Biochemist: The target is 2-amino-4-hydroxy-6-hydroxymethyldihydropteridine pyrophosphokinase from Bacteroidota.

Target sequence: MIDVFLLLGSNLGNRQLLLQQAIAHIGGRVAPVIKVSPVYETQSWGKTNLPDYLNQVIMLQTTLTAKQVLDRVLAIETELGRKREEKWGSRTIDIDILFYGDAVINQPDLVVPHPQLHHRRFTLEPLGMIAPDLIHPVLNKTILDLKNNLNDNLIVKKL

Starting minibinder: MEERRREALAQFREAAELAMNYAKRNKTSEPLNFMTVYEDDDGELRTIKVSLQYDPETGDFSFTMEASDDEDKEIFYKLLKRLLHR

Computed backbone of the complex, before any changes:
Amino acid sequence: MIDVFLLLGSNLGNRQLLLQQAIAHIGGRVAPVIKVSPVYETQSWGKTNLPDYLNQVIMLQTTLTAKQVLDRVLAIETELGRKREEKWGSRTIDIDILFYGDAVINQPDLVVPHPQLHHRRFTLEPLGMIAPDLIHPVLNKTILDLKNNLNDNLIVKKL
Amino acid sequence: MEERRREALAQFREAAELAMNYAKRNKTSEPLNFMTVYEDDDGELRTIKVSLQYDPETGDFSFTMEASDDEDKEIFYKLLKRLLHR
């Protein structure tokens, strides 16, 4: 069994409902969800008429390969996005792979660990809540260390 | 109706067993939050949320459960109670 961490994101419509829909599809089509973070909101400072982003991190345990996980989460994004695409023009749900065990993967369509996770407070806050001691296999630092050294000044609020 | 709940029960059981094994393997007393979500026949989402806590000293689990549907709460609660008594 491999531990997989996914970042969920939504900024359109009923954002909480969309996160729950994603969890339902992931649990049924990818793997059992065995950890779920609180939902966090990133303040946009009112620069658009779009709602602030909600983010949540979940952990799965699976026997699927990283490519199989990617293919299934992309299908879920497309299906949930297709239901909502006509109203807002942007994606309604994002599902990103943060980690696939301690693997380091560098393919054009699959980069693991996620290349931006260590720069993003909206990722490290929920991830640090459920996996503070997880070691980044490239940076050799814990998630808590990465969070504590962030230069990202966005306000991220636990809901 | 019964089919959708049956599938959710299977997913819940698997998640609960994995969460229990995770807590035992890591010998952690930190609350472990897992969730099962499924869609009923009316298209409404039903949620079951568990906060599971392991006591490494005694080997016992405790939990709290929230469910969006009262019947689900009773059914999923009984399942989790049985799993924890093994």

All the structures and binding effects we discuss are computed, not measured.

What happens with L32→F and F34→Y, both in the binder's first strand?

Structural biologist: The variant is far less likely to bind, by the model. Originally, binder L32 rests against target K35 and binder F34 against target I34. The larger side chains may fit poorly there, but no reliable complex emerges, and the two effects can't be separated.

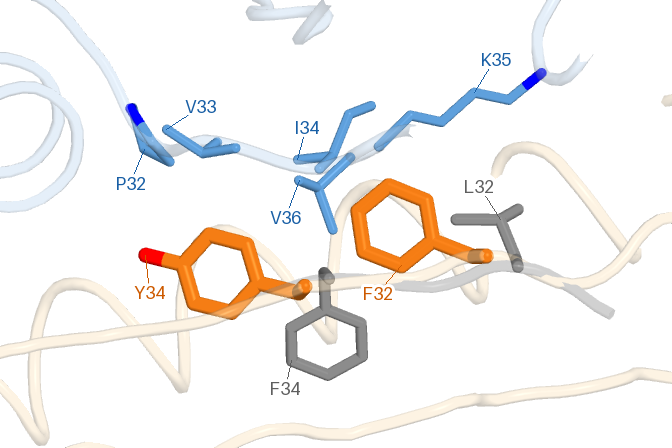
L32→F and F34→Y overlaid on the earlier pose near target I34 and K35, with old side chains gray, new ones orange and target residues blue. Only one of the repeated predictions is pictured each time, with dashes for its possible hydrogen bonds; the text follows the consensus of the predictions, so the two can differ.

Biochemist: How about Q11→Y, E14→W, L18→A and Y22→K, along the first helix?

Structural biologist: The model makes binding much less likely and finds no dependable arrangement. Binder Q11 grazes target G27 and G28, while binder E14 meets target P32. Binder L18 covers target M1, P32 and I34. Binder Y22 lies against target I34, K35 and M59, hydrogen bonding to K35. Alanine would remove hydrophobic surface and lysine could repel target K35, though either new aromatic might also interfere.

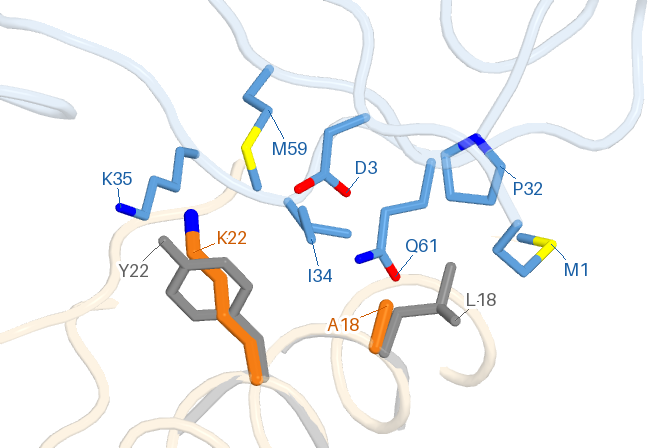
Y22→K and L18→A overlaid on the earlier pose near target M1, P32, I34, K35 and M59.

Biochemist: And N33→W alone, in the first strand?

Structural biologist: Predicted binding becomes far less likely. Binder N33 makes a backbone hydrogen bond to the backbone of target V36, joining strand to strand. Tryptophan could in principle make that bond too, so its bulk may be the obstacle, but there is no trustworthy complex to inspect.

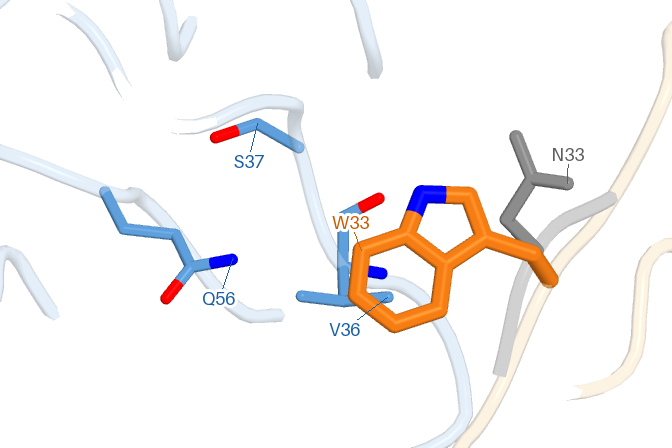
N33→W overlaid on the earlier pose near target V36, S37 and Q56.

Biochemist: What does Q11→H do together with F34→Y?

Structural biologist: That pair is much less likely to bind, by the model, and has no settled placement. Binder Q11 has little contact to lose, whereas F34 sits against target I34. Both variants containing F34→Y fare badly, suggesting that a hydroxyl is unwelcome beside that hydrophobic residue, although neither isolates the mutation.

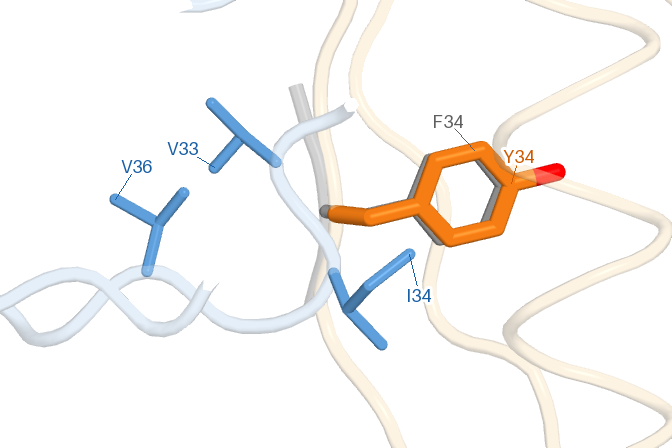
F34→Y beside target V33, I34 and V36.

Biochemist: Suppose the first helix takes Q11→N, E14→L, L18→R and N21→E.

Structural biologist: The computed likelihood of binding drops sharply. Binder N21 has no steady contact, but E14 and L18 both meet target P32. Arginine at binder position 18 would bring a charge to a hydrophobic patch, a plausible cause that remains uncertain with four mutations and no reliable complex.

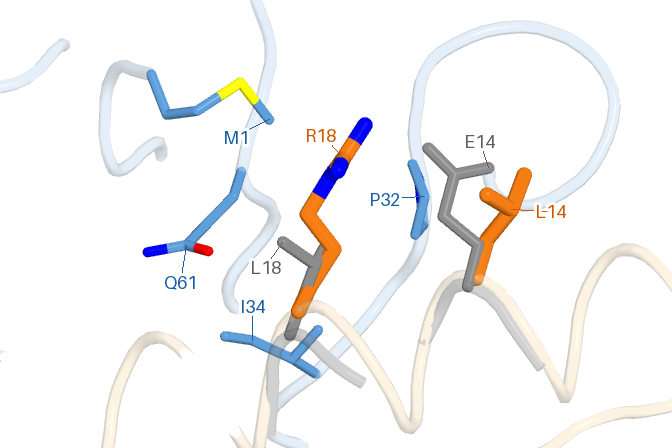
L18→R and E14→L beside target M1, P32, I34 and Q61.

Biochemist: What about E14→F, Y22→D, L32→I and N33→W?

Structural biologist: By the model, this is far less likely to bind, and its placement is unresolved. N33→W is already damaging alone and could suffice. The other mutations alter side chains facing target P32, I34, K35 and M59, but their separate effects are hidden.

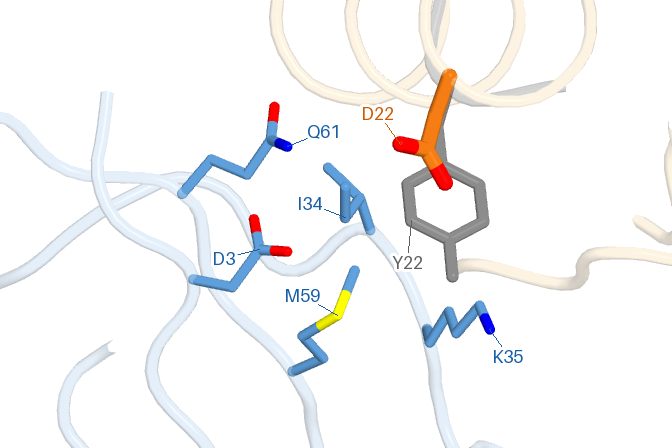
Y22→D overlaid on the earlier pose near target D3, K35, M59 and Q61.

Biochemist: And N33→D with M35→T, in the first strand?

Structural biologist: Binding is much less likely in the model, so the starting design remains the current lead. Binder M35 reaches target I23 and V36, beside the backbone bond made by binder N33. Short, polar threonine may leave that hydrophobic space unfilled, though no dependable structure shows which mutation matters.

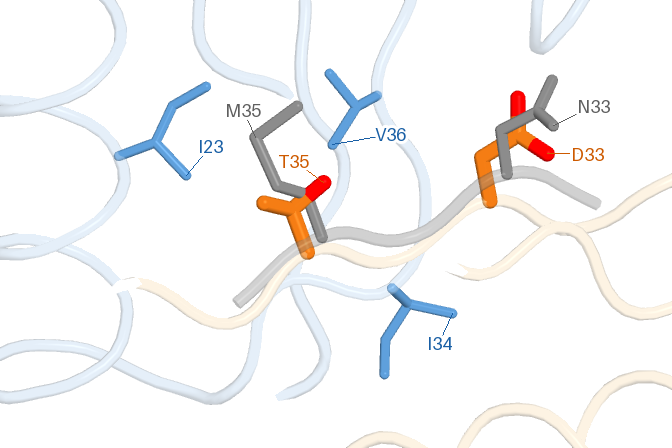
N33→D and M35→T beside target I23, I34 and V36.

Biochemist: What does L32→N do by itself?

Structural biologist: It makes the design more likely to bind, by the model, and this variant becomes the current lead. Leucine only leans against target K35. Asparagine keeps that contact and adds hydrogen bonds to K35 and the backbone of target I34. Binder Y22 loses its contact with target I34 and its hydrogen bond to K35, so a polar partner for this target strand appears worth the trade.

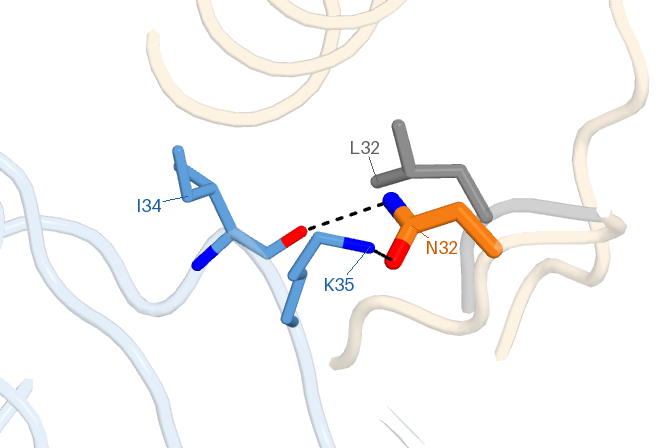
L32→N beside target I34 and K35.

Biochemist: On that background, how about N33→D with T47→S, in the second strand?

Structural biologist: The model rates binding more likely, and both mutations join the current lead. Binder D33 keeps the backbone bond to target V36, and binder S47 only brushes target Q20, as threonine does. These contacts don't explain the gain. Aspartate's acceptance here does point toward M35→T as the trouble in the earlier pairing.

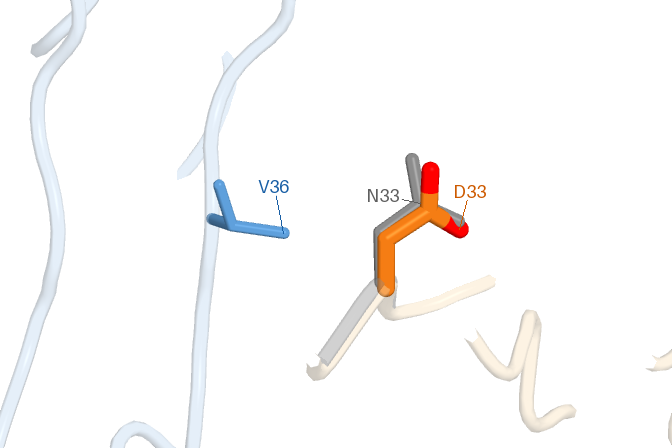
N33→D beside target V36.

Biochemist: What happens with Y77→G, in the second helix?

Structural biologist: The variant is about as likely to bind, by the model, and isn't carried forward. Neither residue at binder position 77 has steady contact with the target, which may be why removing the ring matters so little.

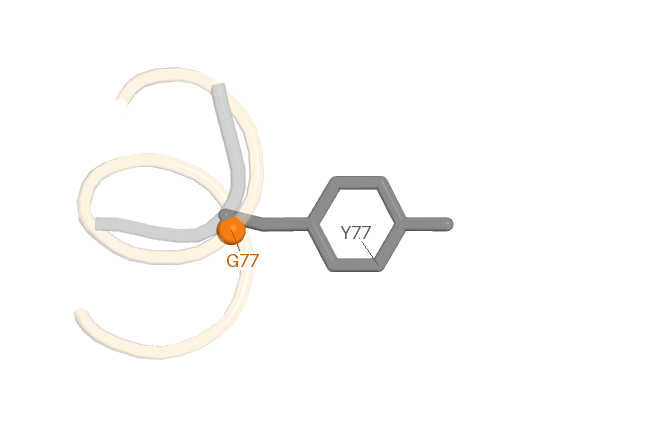
Y77→G, with no target residue close enough to be drawn.

Biochemist: And L18→K, N32→I, M35→T and L45→P together?

Structural biologist: They leave binding far less likely in the prediction, with no credible complex. Isoleucine can't replace binder N32's hydrogen bond to the target I34 backbone, while lysine and threonine make hydrophobic contact sites more polar. Binder L45 lies against L17, Q20 and Q21 on a target helix, and proline there could distort the binder's second strand. Any of these might contribute.

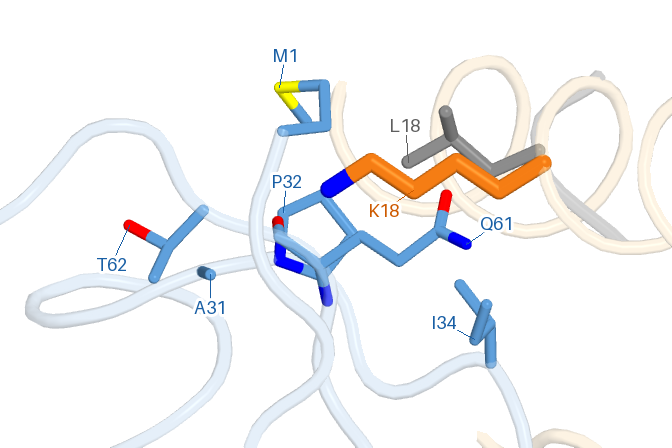
L18→K overlaid on the earlier pose near target M1, P32, I34 and Q61.

Biochemist: What if N32→L, D33→N and S47→T restore the original residues, alongside S62→T in the third strand?

Structural biologist: That is much less likely to bind than the current lead, by the model. Binder L32 still touches target K35 but lacks the hydrogen bond to the I34 backbone, even as binder Y22 regains its contact with target I34. The backbone bond to target V36 and the glancing contact with Q20 persist, and binder position 62 stays off the interface. Undoing the earlier gains probably explains the drop.

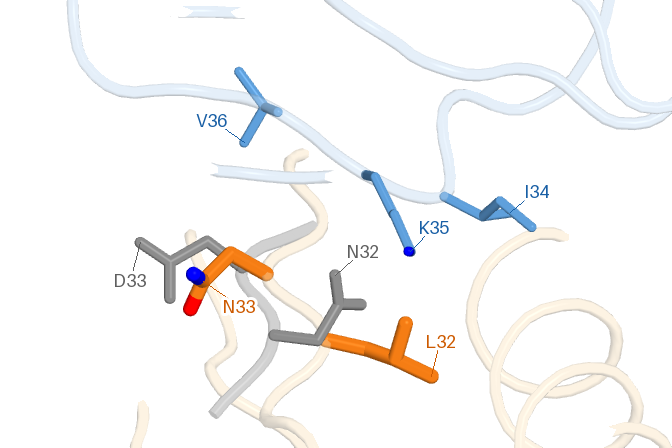
D33→N and N32→L beside target I34, K35 and V36.

Biochemist: How do Y22→D, N32→L, D33→N and D70→P fare?

Structural biologist: The model finds this variant less likely to bind. Binder D22 trades tyrosine's packing against target K35 and M59 for a salt bridge to K35 and a hydrogen bond to Q61, but sits near the like charge of target D3. Binder position 32 again loses its hydrogen bond, 33 keeps its backbone pairing, and 70, in the second helix, has no steady contact. The new polar interactions apparently don't cover the combined costs.

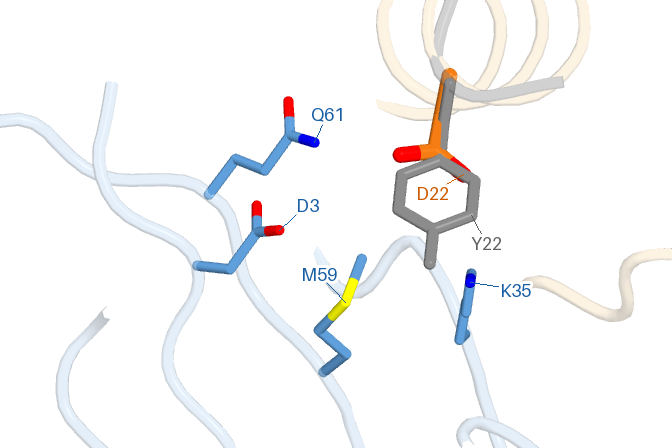
Y22→D beside target D3, K35, M59 and Q61.

Biochemist: And S62→T alone?

Structural biologist: The predicted likelihood of binding is essentially unchanged, so the current lead stays. Neither side chain steadily engages the target. This supports blaming the three reversions for the large drop when they accompany this mutation.

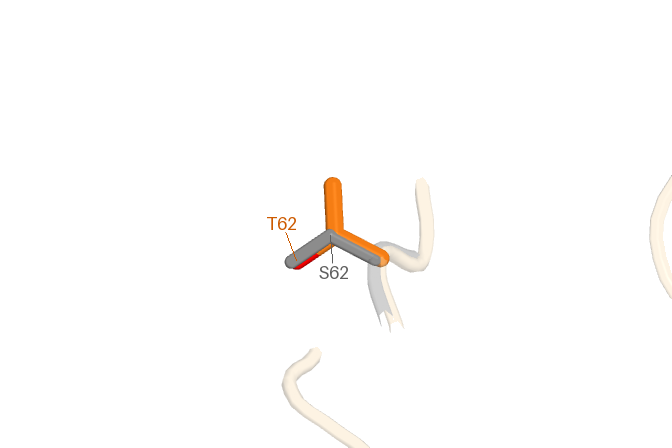
S62→T, with no target residue close enough to be drawn.

Biochemist: What about K24→R, E30→A, E57→K and L84→V?

Structural biologist: This variant is more likely to bind, by the model, and becomes the current lead. Binder positions 24 and 84 lie in helices, and 30 and 57 in loops. None holds a steady target contact before or after, so the contacts offer no explanation. The binder becomes less negatively charged, which might matter, but no single mutation can take credit.

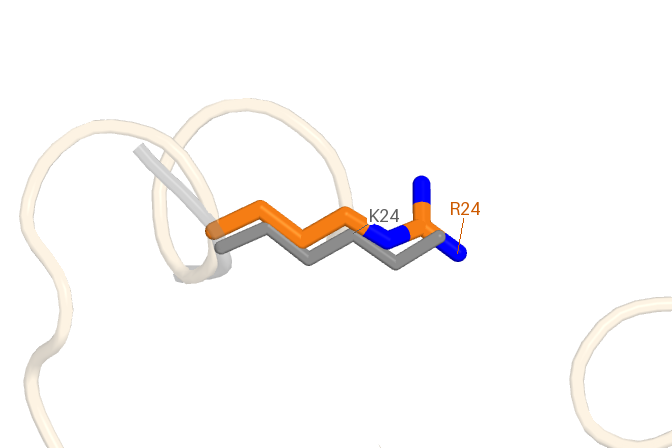
K24→R, with no target residue close enough to be drawn.

Biochemist: What does L18→K do on its own?

Structural biologist: Binding becomes far less likely, according to the model. Leucine touches target M1, P32 and I34. Lysine keeps I34 but gives up M1 and P32, instead reaching target Q61 and hydrogen bonding to its backbone. This single mutation suggests that covering the hydrophobic patch is worth much more than the new polar contact.

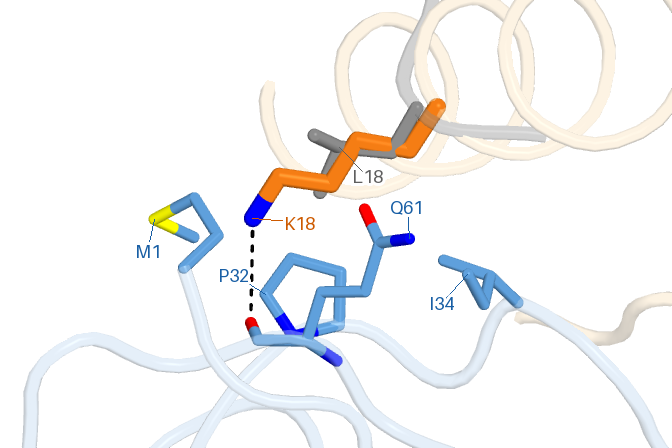
L18→K beside target M1, P32, I34 and Q61.

Biochemist: And L18→P, A19→S, D33→S and Y38→F?

Structural biologist: The modelled chance of binding falls steeply, with no well-defined complex. Proline removes binder L18's hydrophobic reach and probably disrupts the first helix. Binder A19 and Y38 only skim target I34 and A24, respectively, and binder D33 bonds through its backbone, so proline is the likeliest cause, though it isn't isolated.

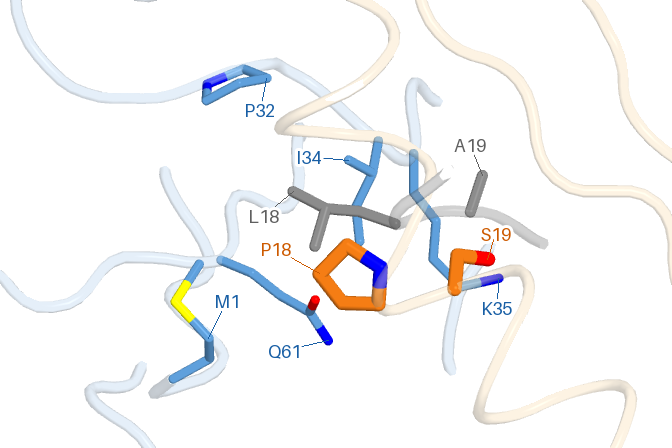
L18→P and A19→S overlaid on the earlier pose near target M1, P32 and I34.

Biochemist: How about F34→M with V37→D, in the first strand?

Structural biologist: By the model, the pair is far less likely to bind, and no convincing arrangement appears. Binder V37 nestles against Q20, I23 and A24 on the target helix, where burying an aspartate would probably be costly. Methionine also removes the ring that meets target I34, so either mutation could contribute.

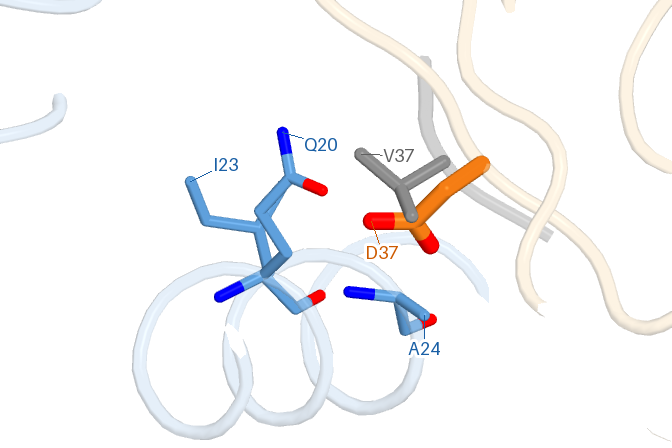
V37→D overlaid on the earlier pose near target Q20, I23 and A24.

Biochemist: Which design comes out best overall?

Structural biologist: The one carrying K24→R, E30→A, L32→N, N33→D, T47→S, E57→K and L84→V. It is far more likely to bind than the starting design, by the model, and its interface is confidently predicted.

Final sequence: MEERRREALAQFREAAELAMNYARRNKTSAPNDFMTVYEDDDGELRSIKVSLQYDPKTGDFSFTMEASDDEDKEIFYKLLKRLVHR

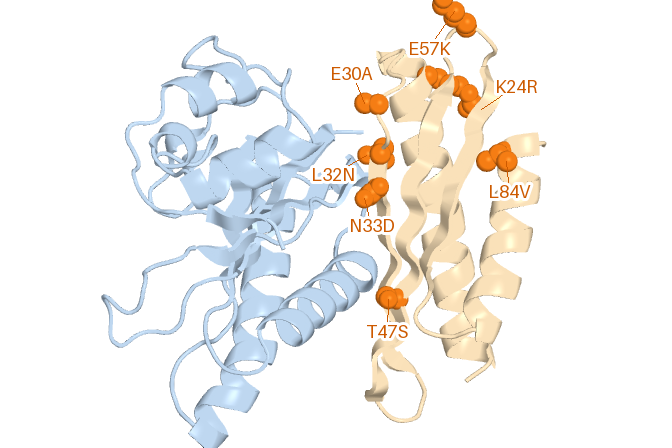
The whole final complex, with the target pale blue, the binder pale orange and side chains that differ from the start as orange spheres.

Biochemist: So what does this target want from a binder?

Structural biologist: The predictions favor hydrogen bonds along the target strand from I34 to V36, flanked by hydrophobic contacts. Asparagine at binder position 32 bonds to target K35 and the I34 backbone. Binder position 33 pairs with the target V36 backbone and accommodates asparagine or aspartate, with aspartate in the best design.

On the binder's first helix, they favor leucine at 18 over target M1, P32 and I34. The best design also keeps Y22 against target K35 and M59, with binder Q11 and E14 meeting target G27 and P32. Its strands retain nonpolar side chains: F34 for target I34, M35 for I23, V37 for Q20, I23 and A24, and L45 for L17, Q20 and Q21. Apart from L18, support for these retained residues comes from contacts and combined mutations.

The predictions argue most directly against lysine at binder position 18, tryptophan at 33 and a return to leucine at 32. More tentatively, they discourage tyrosine at 34, polar or charged replacements at 35 and 37, and proline within the helix and strands that meet the target.